Side-chain swaps in a minibinder against a Zoogloea phage tail assembly protein

The target was a phage tail assembly protein from Zoogloea, or possibly one domain of it: MTATTNTTAGKAGSLTTVELDHPITRGETEIRSVQIRKPKAGDLRGVSLSDLFDMKADTVMAVLPRVSTPTLAPHEINQLEVADLFKFSVRLVAVLLPAEAQQEVTQLGLN

The starting binder had 71 residues: SKEEIAEEVERLTKARKENVEEMVRLVKAAKAAEDDDDDDDDDEEAEEILAEMKELVEAFAKIIIRFFLSS

Folding the sequences together gives this model.
Amino acid sequence: MTATTNTTAGKAGSLTTVELDHPITRGETEIRSVQIRKPKAGDLRGVSLSDLFDMKADTVMAVLPRVSTPTLAPHEINQLEVADLFKFSVRLVAVLLPAEAQQEVTQLGLN
Amino acid sequence: SKEEIAEEVERLTKARKENVEEMVRLVKAAKAAEDDDDDDDDDEEAEEILAEMKELVEAFAKIIIRFFLSS
Repeated sequence: MTATTNTTAGKAGSLTTVELDHPITRGETEIRSVQIRKPKAGDLRGVSLSDLFDMKADTVMAVLPRVSTPTLAPHEINQLEVADLFKFSVRLVAVLLPAEAQQEVTQLGLN
Repeated sequence: SKEEIAEEVERLTKARKENVEEMVRLVKAAKAAEDDDDDDDDDEEAEEILAEMKELVEAFAKIIIRFFLSS
């Protein structure tokens, strides 16, 4: 009795996809979009949730590799343009909000 | 209280604007360490992006507060 649609593994948590203005190059391939899942307690180890909610750059950059798909390497994160880093920071905070608020944040045009 | 909520909105907005400014400074520092050239034109572009980010931070804070107040 595990067939409830709200518990499917493919949709566990609120995934938010960030489309990069400046794709990340990995050899012969490019990362053009990154999926951000809702952080769990383990993902926030060693970081302040209030700092993340305040969108502190160091905190965003520390959490990002833990919740991104594909997993972003630290050197790739260090090379992000400001606009892309900002998109990630907004998405990380947004996934902590109720679904209605997440829809409003998406409508701010942070595609 | 209503006054306490307003103070928290102001604090959140101010903190996020300061952190966005730091975000810009960190990106500029990373580029300077790797490129070693005069990128004064990049500074103007970064300032325009910063202004847009600050406006979005204000809109973002208003969304958060609207959901707290409406629930």

The site was largely helical, with a hydrophobic surface that included target Phe53, Met55, Val82, Phe86, Val90, Leu97 and Val105, alongside the acidic Asp54, Glu81 and Glu104. The binder met it with two helices. All structures and binding outcomes here were computed, not measured. Each trial altered the best design so far, called the parent.

Trial 1 swapped Asn19 to Phe in the binder's first helix. The asparagine had hydrogen-bonded to the backbone of target Asp54 and rested against Met55 and Lys56. With this swap, the binder was predicted to bind far worse. No reliable pose emerged, perhaps because a bulky ring cannot replace an amide's hydrogen bond.

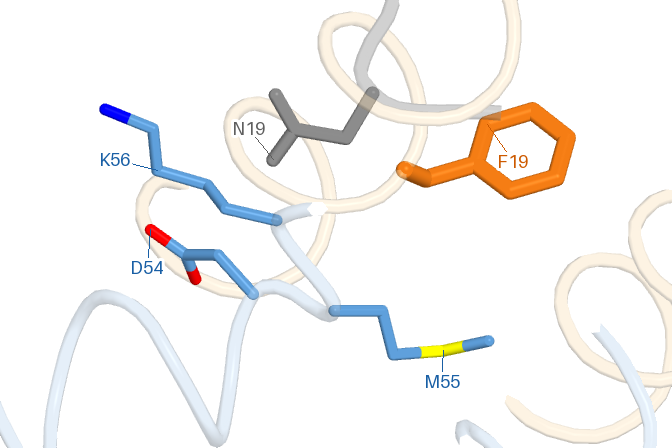
Asn19 to Phe, overlaid on the parent's pose by target Asp54, Met55 and Lys56, with the old side chain gray, the new orange and target residues blue. Throughout, dashed lines are the polar contacts of just the one model drawn; the discussion ignores those that don't recur across predictions.

Trial 2 combined Asn19 to Thr, Leu26 to Lys and Ala59 to Glu. Asn19 held its backbone bond, Leu26 grazed target Ala57 and Asp58, and Ala59, on the second helix, touched target Leu108. The swaps appeared to compromise predicted binding severely. The binder's placement was uncertain. Threonine may have been too short to keep the bond, though any of the swaps could have contributed.

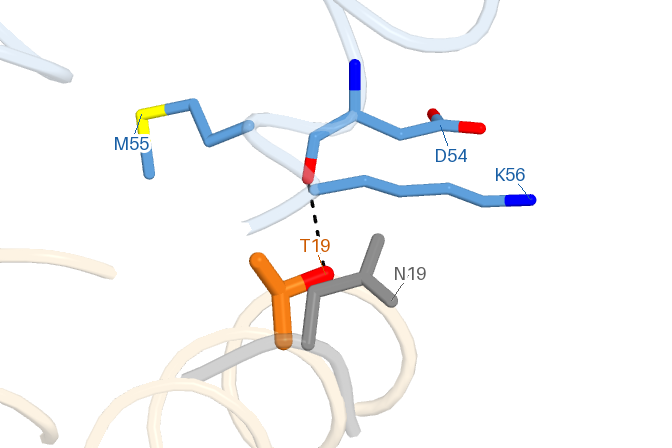
Asn19 to Thr beside target Asp54, Met55 and Lys56.

Trial 3 swapped Phe67 to Pro, late in the second helix, where the ring lay against target Glu100, Ala101 and Glu104. This shifted modelled binding very unfavorably and left no dependable pose. Proline lacks a backbone amide hydrogen, so it probably disturbed the helix as well as removing the ring.

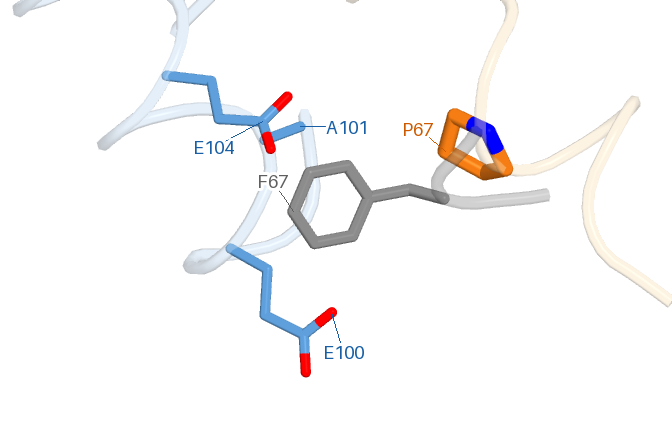
Phe67 to Pro beside target Glu100, Ala101 and Glu104.

Trial 4 paired Phe60 to Gly with Arg66 to Tyr. Phe60 had nestled among target Met55, Val90, Val93 and Val105, while Arg66 formed a salt bridge with target Glu104. The variant was expected to bind far worse and could not be placed reliably. An emptied hydrophobic patch, a more flexible helix and a lost charge pair were all plausible causes.

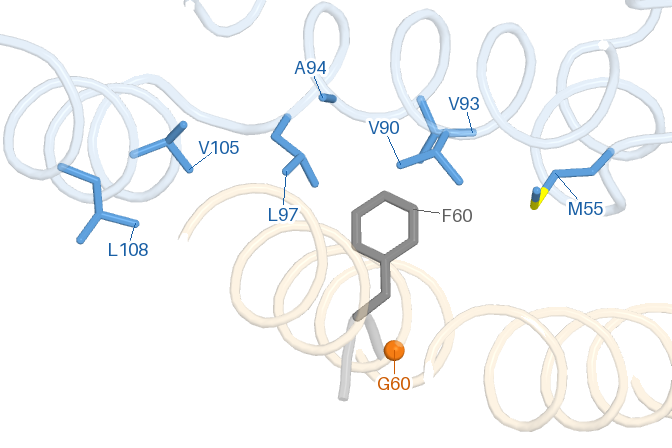
Phe60 to Gly among target Met55, Val90, Val93 and Val105.

Trial 5 changed Met53 to His, Leu56 to Thr and Phe67 to His. Met53 and Leu56 had covered target Phe86, with Met53 also reaching Val82, and Phe67 lay by target Glu100, Ala101 and Glu104. The set appeared to weaken computed binding. No trustworthy pose resulted, possibly because polar groups suited target Phe86 poorly. The starting design remained the parent.

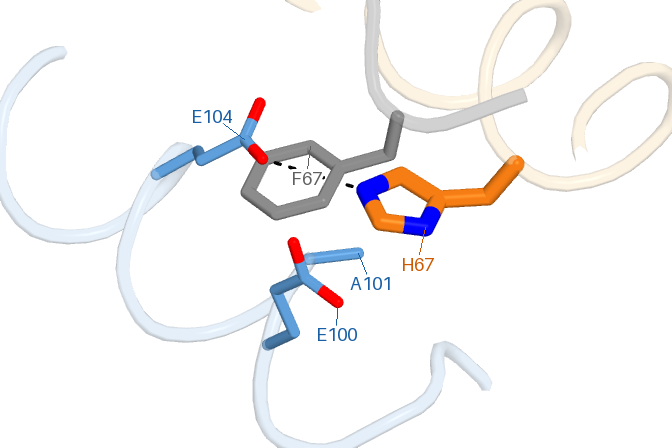
Phe67 to His near target Glu100, Ala101 and Glu104.

Trial 6 swapped Arg16 to Met in the first helix. The arginine had hydrogen-bonded to the backbone of target Phe53 and leaned on Asp54 and Met55. Predicted binding shifted very favorably, and the variant became the parent. Met16 kept the packing without the hydrogen bond. Binder Arg11 gained a salt bridge to target Asp54, which Ala15 now touched, and binder Phe68 reached target Phe53, although Met23 left target Ala57. An uncharged chain probably cost less to bury beside target Met55.

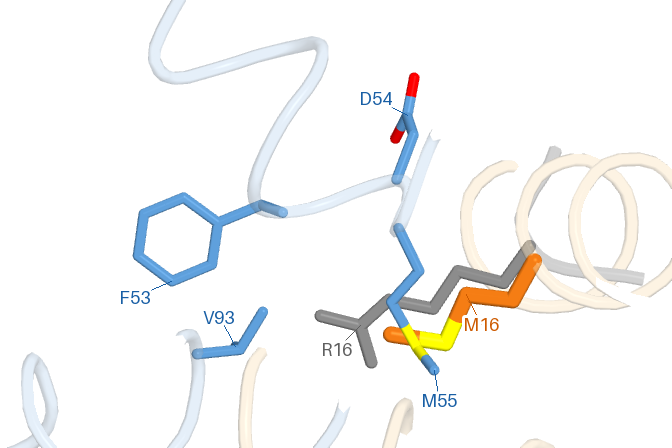
Arg16 to Met with target Phe53, Asp54, Met55 and Val93.

Trial 7 paired Glu52 to Lys, at a position without lasting target contact, with Phe67 to His, against target Glu100, Ala101 and Glu104. With both in place, the binder was predicted to bind better, and both were kept. His67 retained those neighbors and added a hydrogen bond to target Glu104. That bond may have helped, as may the binder's reduced negative charge near an acidic site. In hindsight, His67 seemed an unlikely culprit in trial 5.

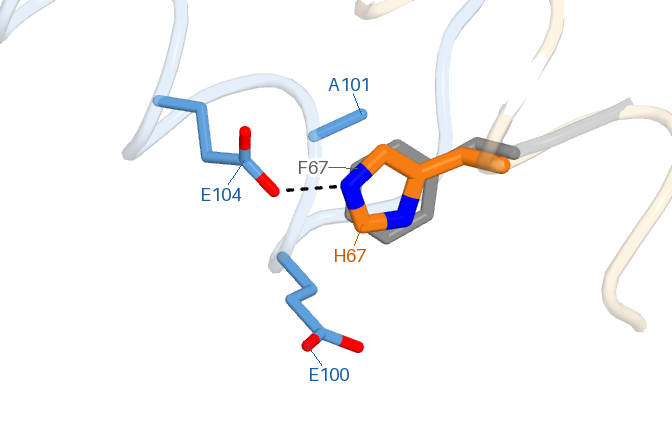
Phe67 to His against target Glu100, Ala101 and Glu104.

Trial 8 changed Ala15 to Gly, Ala30 to Tyr and Phe60 to Asn. Ala15 had touched target Asp54, Ala30 brushed target Asn78, and Phe60 filled its hydrophobic patch, now including target Ala94. The swaps appeared to damage modelled binding greatly. No credible pose remained. A polar amide in that patch was a likely cause, though glycine could also have loosened the first helix.

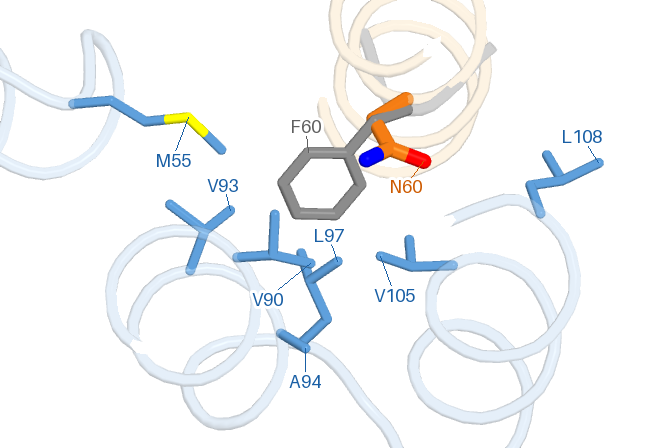
Phe60 to Asn among target Met55, Val90, Val93, Ala94 and Val105.

Trial 9 changed Val27 to Gln, Ala59 to Lys and Ser70 to Asn. Val27 had met target Glu81 and Val82, Ala59 met target Leu108, and Ser70 had no regular partner. Predicted binding stayed about where it was, and the parent was retained. Gln27 hydrogen-bonded to target Glu81 and the Val82 backbone, while Lys59 still touched Leu108. The new bonds may only have repaid the cost of shedding water.

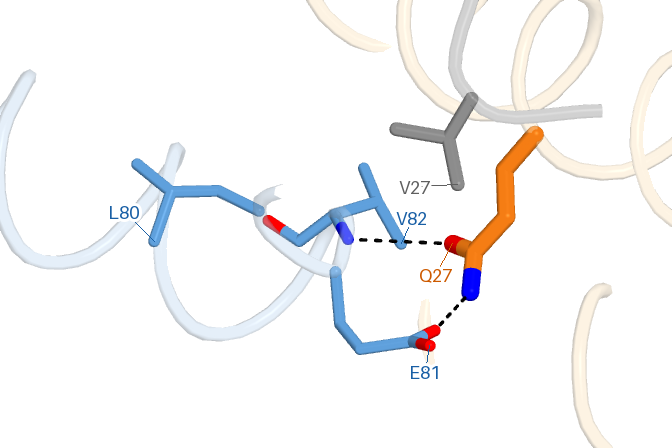
Val27 to Gln near target Leu80, Glu81 and Val82.

Trial 10 swapped Ile64 to Thr, where the second helix contacted target Phe53 and Leu97. The binder was expected to bind worse. Thr64 kept only target Phe53, and Phe60 lost target Ala94, although His67 picked up target Pro98. A hydroxyl was probably unwelcome in these nonpolar surroundings.

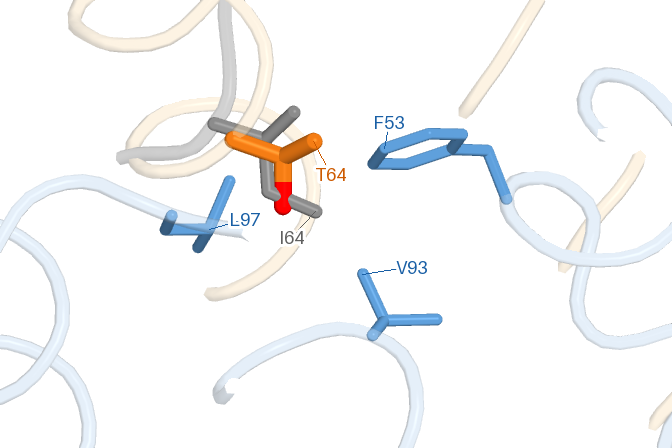
Ile64 to Thr beside target Phe53, Val93 and Leu97.

Trial 11 swapped binder Met53 to Phe, over target Val82 and Phe86. This appeared to compromise computed binding. The ring kept both contacts and added target Ala83, so the contacts did not explain the decline. Flexible methionine may simply have fitted more comfortably.

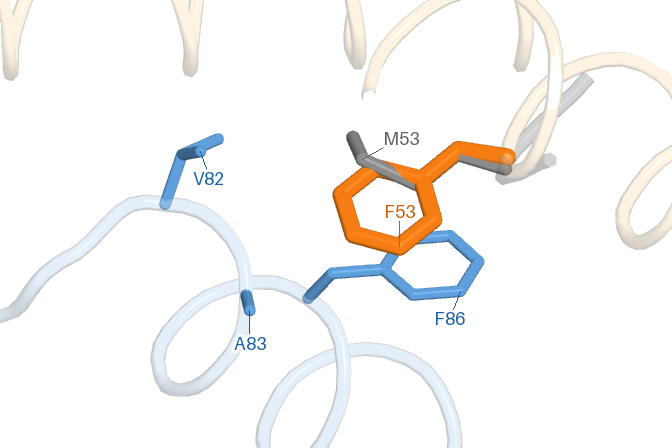
Binder Met53 to Phe beside target Val82, Ala83 and Phe86.

Trial 12 changed Ile49 to Leu, Ala59 to Lys and Phe68 to Leu along the second helix. Ile49 had touched target Val82 and Ala59 target Leu108, while Phe68 no longer had a consistent partner. The set shifted predicted binding favorably and was carried forward. Leu49 added target Ala83, Lys59 kept Leu108, Leu68 reached target Leu97, and binder Val24 regained target Val82. Better hydrophobic fit at both ends of this stretch was plausible, but no swap was tested alone.

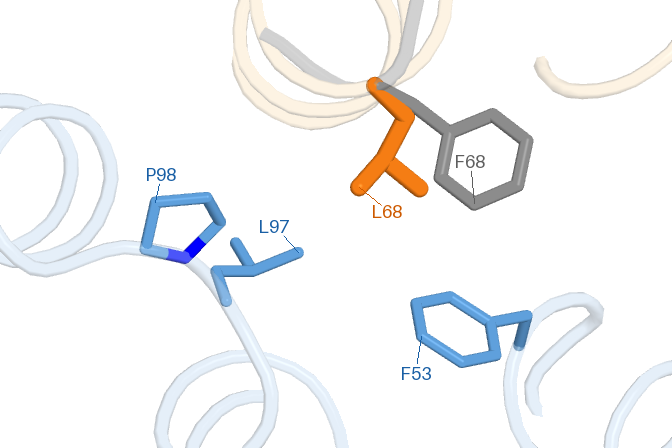
Phe68 to Leu near target Phe53, Leu97 and Pro98.

Trial 13 swapped Lys31 to Gln in the first helix, at a salt bridge with target Glu81. The binder was predicted to bind about the same, and the swap was not kept. Gln31 hydrogen-bonded to the same glutamate, with small packing changes elsewhere, suggesting that a neutral polar partner sufficed.

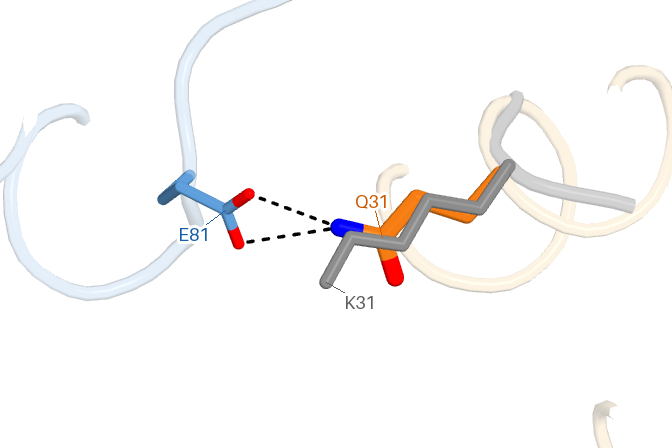
Lys31 to Gln beside target Glu81.

Trial 14 changed Met16 to Gln, Val27 to Glu and Met53 to His. These had respectively contacted target Asp54 and Met55, Glu81 and Val82, and Val82 and Phe86. The swaps appeared to weaken modelled binding sharply, leaving the pose unresolved. Each made a hydrophobic contact polar, and Glu27 may also have repelled target Glu81.

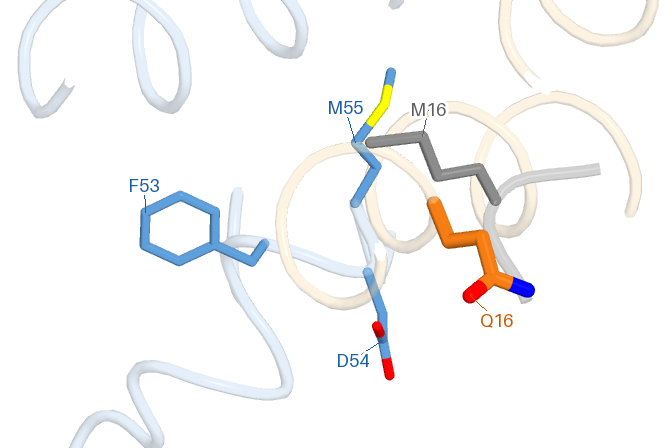
Met16 to Gln, overlaid on the parent's pose by target Phe53, Asp54 and Met55.

Trial 15 changed Arg11 to Lys, Leu12 to Lys and Met16 to Arg. All had contacted target Asp54, Arg11 through a salt bridge, and Met16 also touched target Met55. Predicted binding shifted very unfavorably. Lys11 disengaged, but Lys12 formed a salt bridge with target Asp54 and a hydrogen bond with Ser50, and Arg16 recovered its backbone bond. Binder Ala15 lost target Asp54, and Ile64 lost target Phe53. Given trial 6, the returning arginine was the likeliest cause.

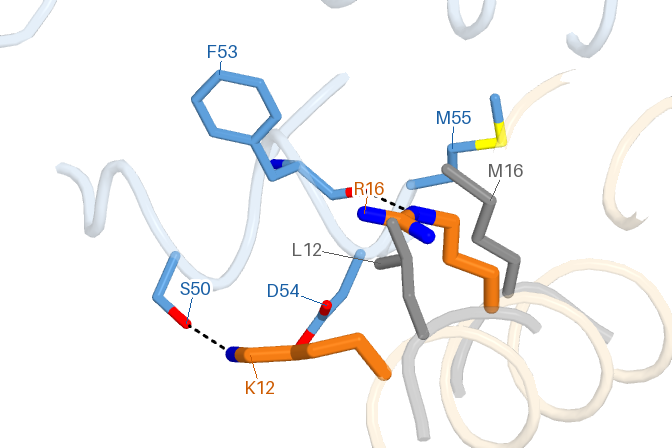
Met16 to Arg and Leu12 to Lys with target Ser50, Phe53, Asp54 and Met55.

Trial 16 swapped Ile64 to Ala, next to target Phe53 and Leu97. The swap appeared neutral in the predictions, and the parent stood. Ala64 kept only target Leu97, which Phe60 now also reached. Threonine's earlier penalty therefore probably reflected polarity or weaker helix preference more than lost bulk.

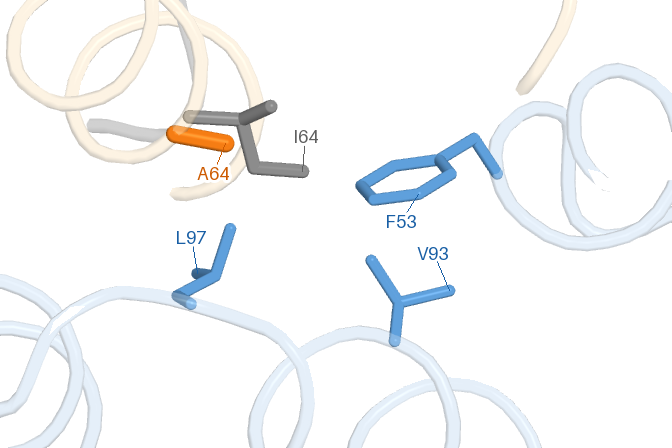
Ile64 to Ala beside target Phe53, Val93 and Leu97.

Trial 17 changed Glu18 to Ser, Val27 to Gln and Phe60 to Leu. Glu18 had no persistent contact, Val27 met target Glu81 and Val82, and Phe60 occupied its hydrophobic patch. The binder was expected to bind worse. Gln27 repeated its earlier hydrogen bonds, while Leu60 kept target Val90 and Val105 but lost Met55, Val93 and Ala94. Since Gln27 had been tolerated in trial 9, the smaller residue at 60 was the main suspect.

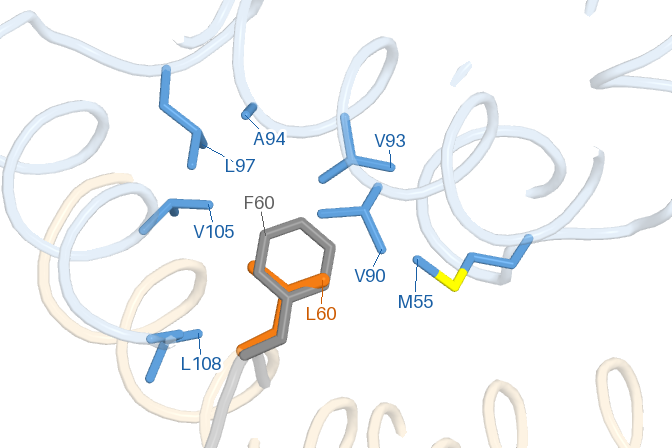
Phe60 to Leu among target Met55, Val90, Val93, Ala94 and Val105.

The best design came from trial 12 and was predicted to bind far better than the start, with a confidently modelled interface. It carried Arg16 to Met, Ile49 to Leu, Glu52 to Lys, Ala59 to Lys, Phe67 to His and Phe68 to Leu: SKEEIAEEVERLTKAMKENVEEMVRLVKAAKAAEDDDDDDDDDEEAEELLAKMKELVEKFAKIIIRHLLSS

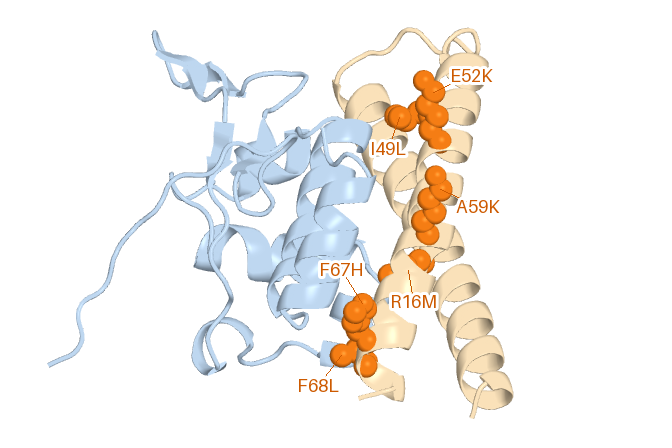
The final complex, with the target pale blue, the binder pale orange and side chains that differ from the start as orange spheres.

Overall, the predictions favored a hydrophobic binder face with selected polar contacts. On the first helix, that meant methionine at 16 beside target Met55, the clearest single gain, and asparagine at 19 for the target Asp54 backbone. On the second, it meant flexible methionine at 53 over target Val82 and Phe86, and a nonpolar residue, large or small, at 64. Grouped swaps pointed less directly to phenylalanine at 60, leucines at 49 and 68, and histidine at 67, which joined Arg66 at target Glu104. Position 31 accepted lysine or glutamine opposite target Glu81. The predictions disfavored arginine at 16, phenylalanine at 19 or 53, proline at 67 and polar residues at 53, 60 or 64, and extra hydrogen bonds did not reliably improve a design.